# Editing a nanobody against the GTPase HflX

The surface this nanobody covers on HflX, a GTPase from Bacillales, is mostly helical, with a short loop alongside. It mixes hydrophobic side chains with polar and charged ones.

Target sequence: MSREQAILVGCQLAGVDDERFRYSMEELASLVATANGEVVAELTQKREAPHPATYIGKGKTEELAAIVKQLEPDVVIFNSELSPSQARNLTKMLGEVKVIDRTQLILDIFARRARSKEGKLQVELAQLEYMLPRLSGQGEALSRLGGGIGTRGPGETKLETDRRHIRRRIDDIKAELVRIAEHRGRYRERRQKTKRFKWRSSAIQTPANQRFSIG

Starting nanobody: QVQLQESGGGLVQAGGSLRLSCTTSGLISRIYELSWFRQAPGEEREFVGAILWDLPVTDYADSVKGRFTISRDNAKNTFYLQMNSLKTEDTAVYYCAAAAAGGRKNLGPTIYWGQGTQVTVSS

Structure prediction before any mutation:
């Protein structure tokens, strides 16, 4: 129905000229469009290095918080990988709006196209492992915001947002992926033995089906 | 621009194995996903599998599930398609493709294709 609204945030660091930085922000906007979102604002800052607590400076974070309050976006997307502490701090300072980074956006795009059981498990695992250290507080705030860009699981499912449930789900996915790999190894080993009389097996199997669909 | 070069194709007997390589060059920082496709004579190009550029997350078509494996070597900017238990129906030209973030004039992804490498599986 309506597309999720996103605010993009980027820091132009030392050594990155204006053209390269502008192009990078355009690339992020393109990824949002690929994820079926709409960019409603962009906020940028020049800095020598990222602020260790908030990625952008304190004053710029306050400016962002005001824009978030005014525009009420569905998500704020940062044009760089955020450290776990940066992601947690920004979430708190921005009024518990959903905060994701470029990596989570790319995972979201991949998850929407995952089709096979194994592929869905693998992308869900990557999503949960990336998200877990970045959760703010005790995990409750994101449950109200789940199901959109950055918190969509494979097949349009919601990702778990409670830390204990996430850890349990990660363990379950890992166990299932091991079972899938073992089943494939045994099946192929049996067929190889009956065809060739030779003892040789490939124990490594990788999961999953996702169509790469490009416009 | 991004350039893709496939290699490793050839003739192999059914049941055998073959490893394809895809070397990337150019503006590779824009790439977020690499995919393999194949095209047999008279057929449409068919998805084979995909891997994220920076994460070991893969997906495969049902027709190759359990037989093919995609991996990467980021130090060499190279992705691989390991093909095991090959069948005659796997005969095709194999292409690697890269999805890159679009730019100002095109908000959708830009897709770059390699030239293809022939894989022929004889019975």
């Amino acid at each position: 129905m309506s597309r999720e609204q996103a605010i993009l945030v980027g820091c132009q660091l030392a050594g990155v000229d204006d053209e390269r930085f502008r192009y990078s922000m355009e690339e992020l906007a393109s990824l949002v469009a690929t994820a079926n979102g709409e960019v409603v604002a962009e906020l940028t800052q020049k800095r020598e290095a990222p602020h260790p607590a908030t990625y952008i400076g304190k004053g710029k974070t306050e400016e962002l918080a005001a824009i978030v309050k005014q525009l009420e976006p569905d998500v704020v997307i940062f044009n760089s990988e955020l450290s776990p502490s940066q992601a947690r701090n920004l979430t708190k300072m921005l009024g518990e709006v959903k905060v994701i980074d470029r990596t989570q956006l790319i995972l979201d795009i991949f998850a929407r196209r995952a089709r096979s059981k194994e592929g869905k498990l693998q992308v869900e695992l990557a999503q949960l492992e990336y998200m877990l250290p970045r959760l703010s507080g005790q995990g409750e705030a994101l449950s109200r915001l789940g199901g959109g860009i950055g918190t969509r699981g494979p097949g349009e499912t919601k990702l778990e947002t409670d830390r204990r449930h996430i850890r349990r789900r990660i363990d379950d996915i890992k166990a299932e992926l091991v079972r899938i790999a073992e089943h494939r190894g045994r099946y192929r080993e049996r067929r190889q033995k009956t065809k060739r009389f030779k003892w040789r097996s490939s124990a490594i199997q990788t999961p999953a089906n996702q169509r790469f669909s490009i416009g | 621009q991004v350039q893709l070069q496939e290699s490793g194709g050839g003739l192999v007997q059914a049941g055998g194995s073959l490893r394809l390589s895809c070397t990337t060059s150019g503006l590779i920082s824009r790439i977020y996903e690499l995919s393999w496709f194949r095209q047999a004579p008279g057929e449409e190009r068919e998805f084979v599998g995909a891997i994220l550029w920076d994460l070991p997350v893969t997906d495969y078509a049902d027709s190759v599930k359990g037989r093919f494996t995609i991996s990467r070597d980021n130090a060499k900017n190279t992705f691989y398609l390991q093909m095991n238990s090959l069948k005659t129906e796997d005969t095709a030209v194999y292409y690697c493709a890269a999805a890159a973030a679009g730019g100002r004039k095109n908000l959708g992804p830009t897709i770059y294709w390699g030239q293809g490498t022939q894989v022929t599986v004889s019975s």

Every structure and outcome here is a computed prediction, and none comes from an assay. Residues are numbered sequentially along each chain, without an antibody numbering scheme. The starting nanobody, which has no reliably modelled position on the target, is the first running best.

## 1. Positions 56 and 59

Problem: The binder's CDR2 gets lysine in place of Pro56 and alanine in place of Asp59, neither of which has known contacts. Is this design predicted to bind more strongly than the running best?

Solution: No, more weakly, so the start stays. The variant also lacks a reliable pose, leaving no contacts to explain the result.

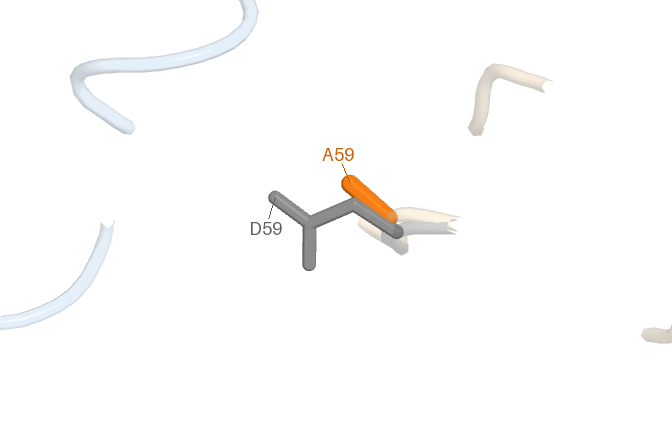
Alanine in place of Asp59, with the old binder overlaid on the new pose and no target residue near enough to draw; close-ups show old side chains gray, new ones orange and target residues blue. These views use one predicted model apiece and draw its polar contacts as dashes; only those that persist from model to model count as bonds in the text.

## 2. Positions 58, 106 and 107

Problem: This design puts alanine in place of Thr58 in CDR2, and arginine in place of both Asn106 and Leu107 in CDR3. None has a known partner. Which is predicted to bind more strongly, variant or running best?

Solution: The variant, and all three edits carry forward. A credible pose emerges, with the Ala58 backbone hydrogen-bonded to target Gln122. Both arginines graze target Ser30, and Arg106 also brushes target Ala33. No single edit can take the credit.

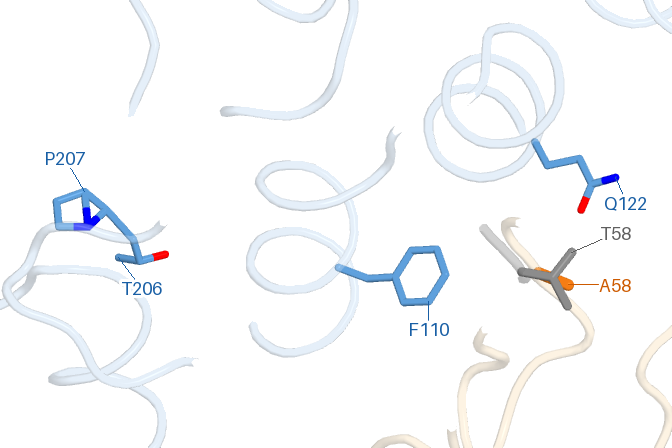
Alanine in place of Thr58, with target Phe110 and Gln122.

## 3. Positions 106 and 111

Problem: CDR3 gets glutamate in place of both Arg106, which grazes target Ser30 and Ala33, and Ile111, which has no regular partner. Where does the design land in predicted binding?

Solution: On par with the running best, which stays. In a shifted pose, Glu106 has no lasting contact, Glu111 brushes target Arg113, and framework Lys65 gains a hydrogen bond to target Ser116. Both edited positions seem peripheral.

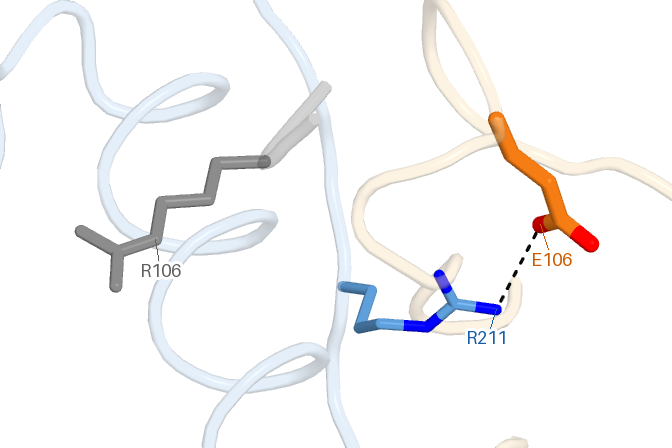
Glutamate in place of Arg106, with target Arg211 and the old binder overlaid on the new pose.

## 4. Positions 99 and 109

Problem: CDR3 takes lysine in place of Ala99, which has no stable contact, and glutamate in place of Pro109, which rests against target Thr34. True or false: predicted binding weakens.

Solution: False, it strengthens, and both edits are kept. The pose moves, and Glu109 forms a salt bridge with target Arg113 and a backbone hydrogen bond to target Thr34. That pairing plausibly outweighs having Lys99's positive charge near the same arginine, though the edits are not tested separately here.

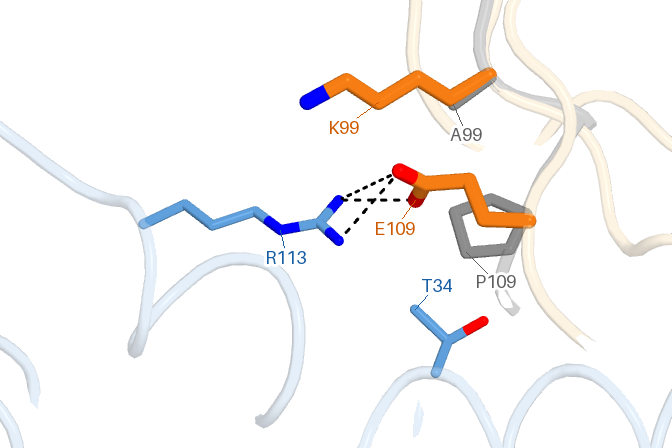
Glutamate in place of Pro109 and lysine in place of Ala99, with target Thr34 and Arg113 and the old binder overlaid on the new pose.

## 5. Positions 50, 59 and 109

Problem: The edits are phenylalanine in place of Ala50, tyrosine in place of Asp59 and leucine in place of Glu109. Ala50 in CDR2 grazes target Phe110, Asp59 hydrogen-bonds to the target loop at Arg115 and Ser116, and Glu109 pairs with target Arg113. Is this design a stronger predicted binder?

Solution: No, far weaker, and it is dropped. No dependable pose remains. Removing both acids while adding bulk probably strips away polar anchors and crowds the interface.

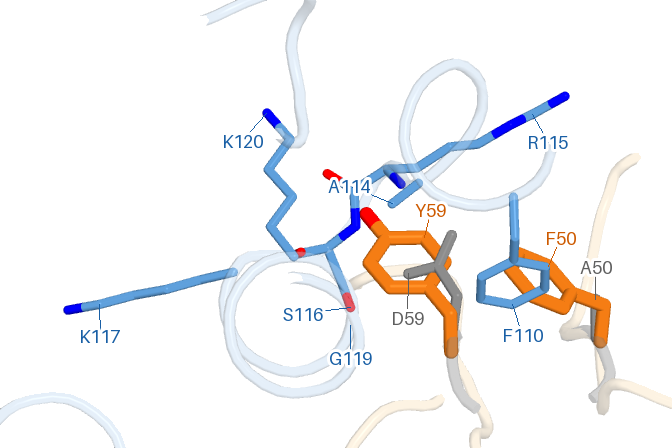
Tyrosine in place of Asp59 and phenylalanine in place of Ala50, overlaid on the earlier pose, with target Phe110, Arg115 and Ser116.

## 6. Positions 102 and 107

Problem: CDR3 gets alanine in place of Gly102, whose backbone hydrogen-bonds to target Ser30, and tyrosine in place of Arg107, which lies against target Ala29 and Ser30. Which ranks higher in predicted binding, variant or running best?

Solution: The running best, which stays. Ala102 keeps the hydrogen bond, but Tyr107 finds no consistent partner. The pose shifts, and binder Gly66 loses a backbone hydrogen bond to target Arg188. Either edit could be responsible.

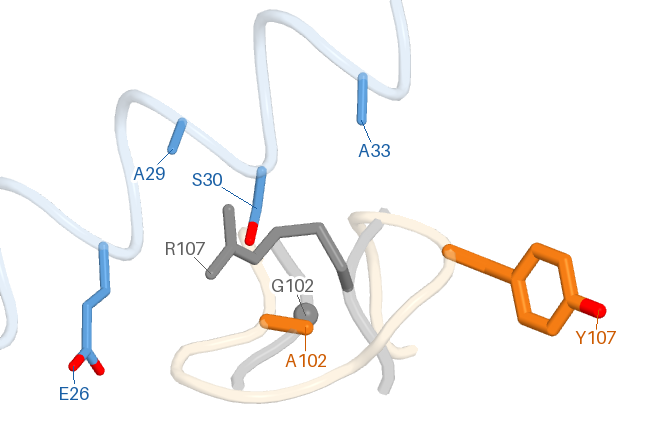
Alanine in place of Gly102 and tyrosine in place of Arg107, with target Ala29, Ser30 and Ala33.

## 7. Position 32

Problem: The only edit is glycine in place of Tyr32, a CDR1 residue nestled against target Leu31 and Ile106. Where does predicted binding land relative to the running best?

Solution: Far below it, so Tyr32 stays. The binder no longer settles into a reliable pose. The ring likely covers a hydrophobic patch that glycine, with no side chain, leaves bare.

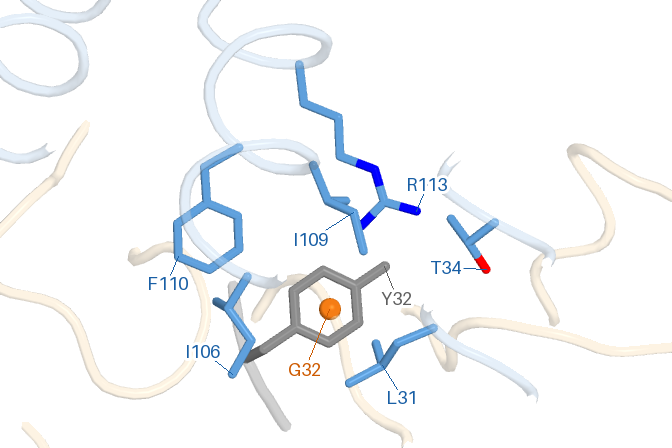
Glycine in place of Tyr32, with target Leu31, Ile106 and Phe110.

## 8. Position 53

Problem: CDR2 gets arginine in place of Trp53, which makes no sustained contact with the target. True or false: the design is a weaker predicted binder.

Solution: False, it is stronger and becomes the running best. The pose shifts, but Arg53 has no lasting partner either, so its contacts do not explain the gain.

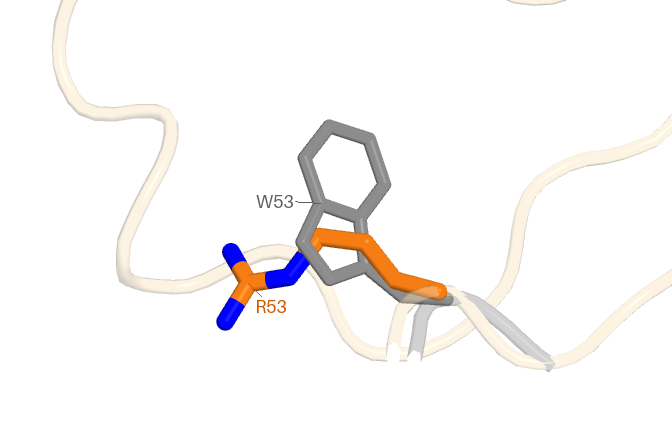
Arginine in place of Trp53, with no target residue near enough to draw.

## 9. Positions 32, 59 and 104

Problem: This design has histidine in place of Tyr32, valine in place of Asp59 and glycine in place of Arg104. Tyr32 covers target Leu31 and Ile106, and Asp59 bonds to the target loop. Arg104 in CDR3 leans on target Glu26, near the like charge of target Arg22. Is stronger binding predicted?

Solution: No, weaker, and the edits are discarded. His32 loses target Ile106, and Val59 still touches target Phe110 and Gly119 but cannot replace aspartate's hydrogen bonds. As the pose shifts, binder Ala58 and Glu109 lose backbone bonds too. These losses apparently outweigh a Gly104 backbone bond to target Glu26 and new salt bridges from binder Glu33 and Lys65 to target Arg113 and Glu118, respectively.

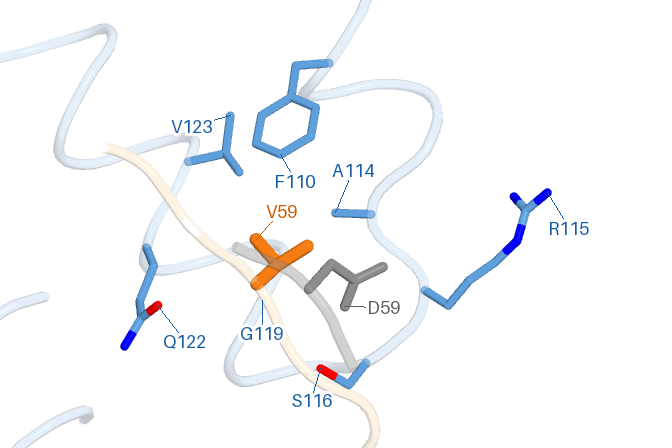
Valine in place of Asp59, with target Phe110, Arg115, Ser116 and Gly119.

## 10. Positions 55 and 107

Problem: The binder takes phenylalanine in place of Leu55, which sits in CDR2 against target Thr103 and Leu107, and tyrosine in place of Arg107, beside target Ala29 and Ser30. Which is expected to bind more strongly, variant or running best?

Solution: The running best, by a wide margin, so it stays. Phe55 keeps the same partners, while Tyr107 meets target Ala29 and Ala33 and hydrogen-bonds to the former's backbone. Binder Leu52 loses target Ile106, perhaps displaced by the larger ring nearby, but the contacts only partly explain so large a drop.

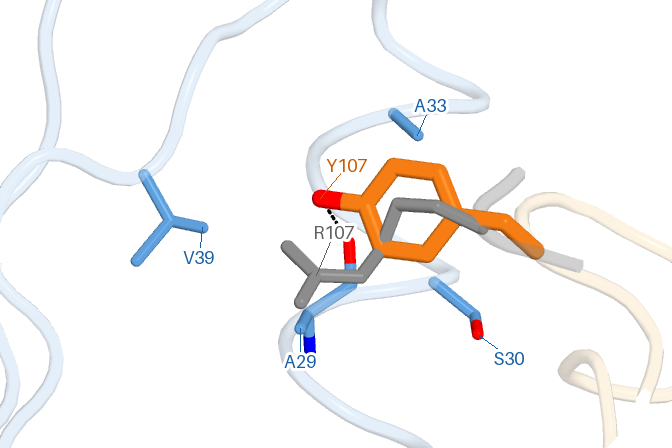
Tyrosine in place of Arg107, with target Ala29, Ser30 and Ala33.

## 11. Positions 52 and 101

Problem: CDR2 gets tyrosine in place of Leu52, which touches target Ile106 and Phe110. CDR3 gets serine in place of Ala101, which touches target Glu27 and Leu31. Where does predicted binding land?

Solution: Far below the running best, and neither edit is kept. The model finds no trustworthy pose. Tyrosine may be too large for its spot, or serine too polar beside a leucine.

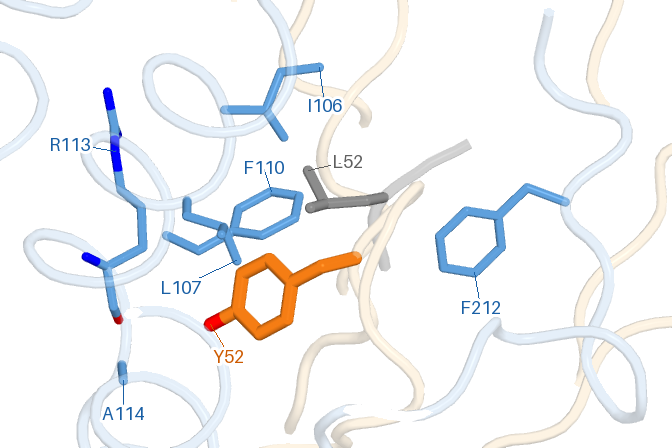
Tyrosine in place of Leu52, with target Ile106, Leu107 and Phe110.

## 12. Position 109

Problem: The sole edit is glutamine in place of Glu109, which holds target Thr34 and pairs with target Arg113. True or false: predicted binding weakens.

Solution: True, and sharply, so Glu109 stays. Gln109 merely brushes target Thr34, without the salt bridge or backbone bond. Glutamine has nearly glutamate's shape but is neutral, which points to the negative charge as the key feature.

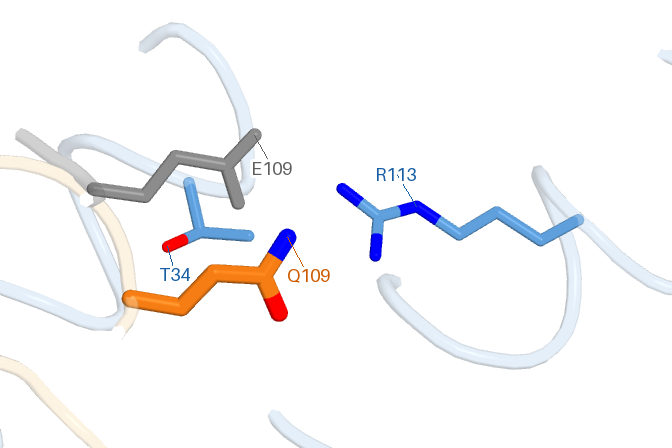
Glutamine in place of Glu109, with target Thr34 and Arg113.

## 13. Positions 103 and 110

Problem: CDR3 takes arginine in place of Gly103, which skims target Glu26 and Ser30, and valine in place of Thr110, which has no regular partner. Is this design a stronger predicted binder?

Solution: Yes, and both edits carry forward. In an adjusted pose, Arg103 lies against target Tyr23 and forms a salt bridge with target Glu27. A long, positive side chain suits this aromatic and acidic spot. Val110 makes no lasting contact, though an indirect contribution remains possible.

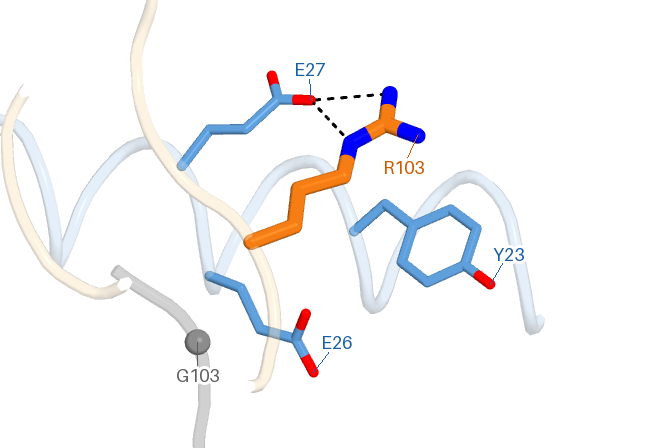
Arginine in place of Gly103, with target Tyr23, Glu26 and Glu27.

## 14. Positions 108 and 109

Problem: CDR3 gets glutamine in place of Gly108, whose backbone bonds to target Ser30, and glycine in place of Glu109, the partner of target Thr34 and Arg113. Which ranks higher in predicted binding, variant or running best?

Solution: The running best, which stays. The pose shifts, and both new residues only skim the target helix, losing the backbone bonds and the salt bridge. Binder Arg107 trades target Ala33 for a backbone bond to target Ser30, while binder Arg104 nears target Arg22. The missing negative charge is again a likely factor.

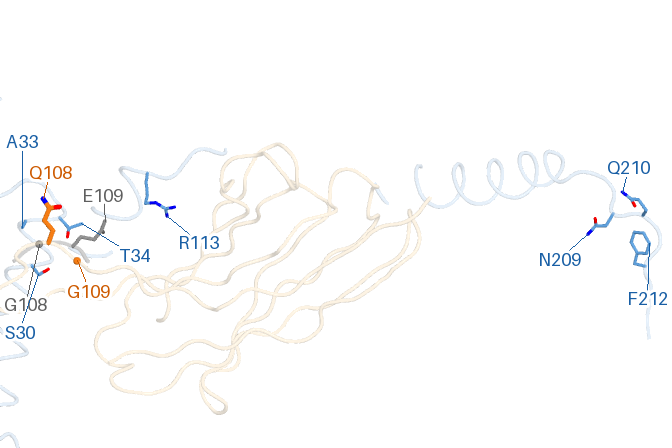
Glycine in place of Glu109 and glutamine in place of Gly108, with target Ser30, Thr34 and Arg113.

## 15. Positions 56 and 103

Problem: This design has leucine in place of Pro56, which grazes target Gln122, and serine in place of Arg103, which engages target Tyr23 and Glu27. Where does predicted binding land?

Solution: Below the running best, so both edits are dropped. The pose moves, Leu56 has no stable contact, and Ser103 only brushes target Glu26 and Ser30. Serine, like glycine before it, probably lacks the reach and charge for this spot, although Leu56 may share the blame.

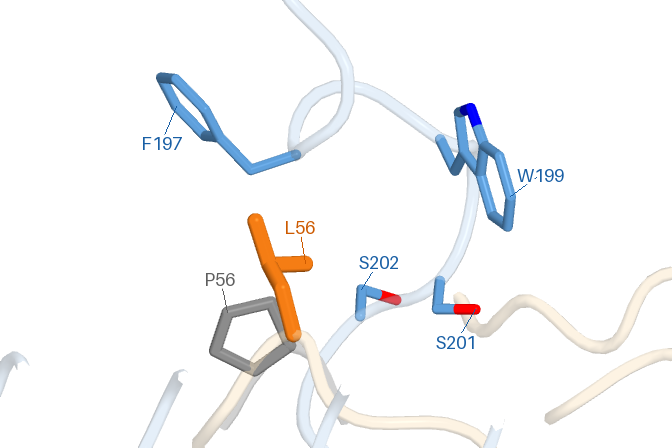
Leucine in place of Pro56, with target Phe197 and Trp199.

## The best design

Design 13 is the overall best, with a confidently modelled interface and far stronger predicted binding than the start. It carries the edits from designs 2, 4, 8 and 13: Arg53, Ala58, Lys99, Arg103, Arg106, Arg107, Glu109 and Val110.

Final sequence: QVQLQESGGGLVQAGGSLRLSCTTSGLISRIYELSWFRQAPGEEREFVGAILRDLPVADYADSVKGRFTISRDNAKNTFYLQMNSLKTEDTAVYYCAAKAAGRRKRRGEVIYWGQGTQVTVSS

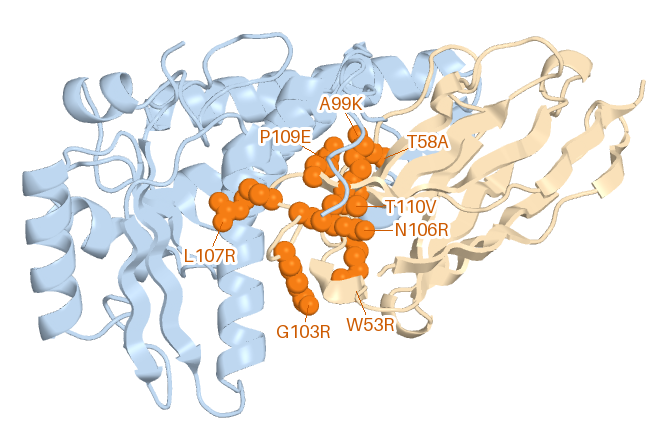
The whole final complex, with the target pale blue, the binder pale orange and side chains that differ from the start as orange spheres.

## What this target wants

The predictions favor hydrophobic cover over target Leu31, Ile106, Leu107 and Phe110. The binder supplies it with a large ring at position 32, leucines at 52 and 55, and a small alanine at 101.

Around that patch, they favor matched polar partners: binder Glu109 for target Arg113, binder Asp59 for the loop at target Arg115 and Ser116, and binder Arg103 for target Tyr23 and Glu27. The backbones of binder Gly102 and Gly108 add hydrogen bonds to target Ser30.

The clearest things to avoid, each shown by a single edit, are removing the ring at binder position 32 and neutralizing position 109. Evidence from combined edits also argues against replacing Asp59, shortening Arg103, or putting aromatic rings at binder positions 50, 52, 55 and 107.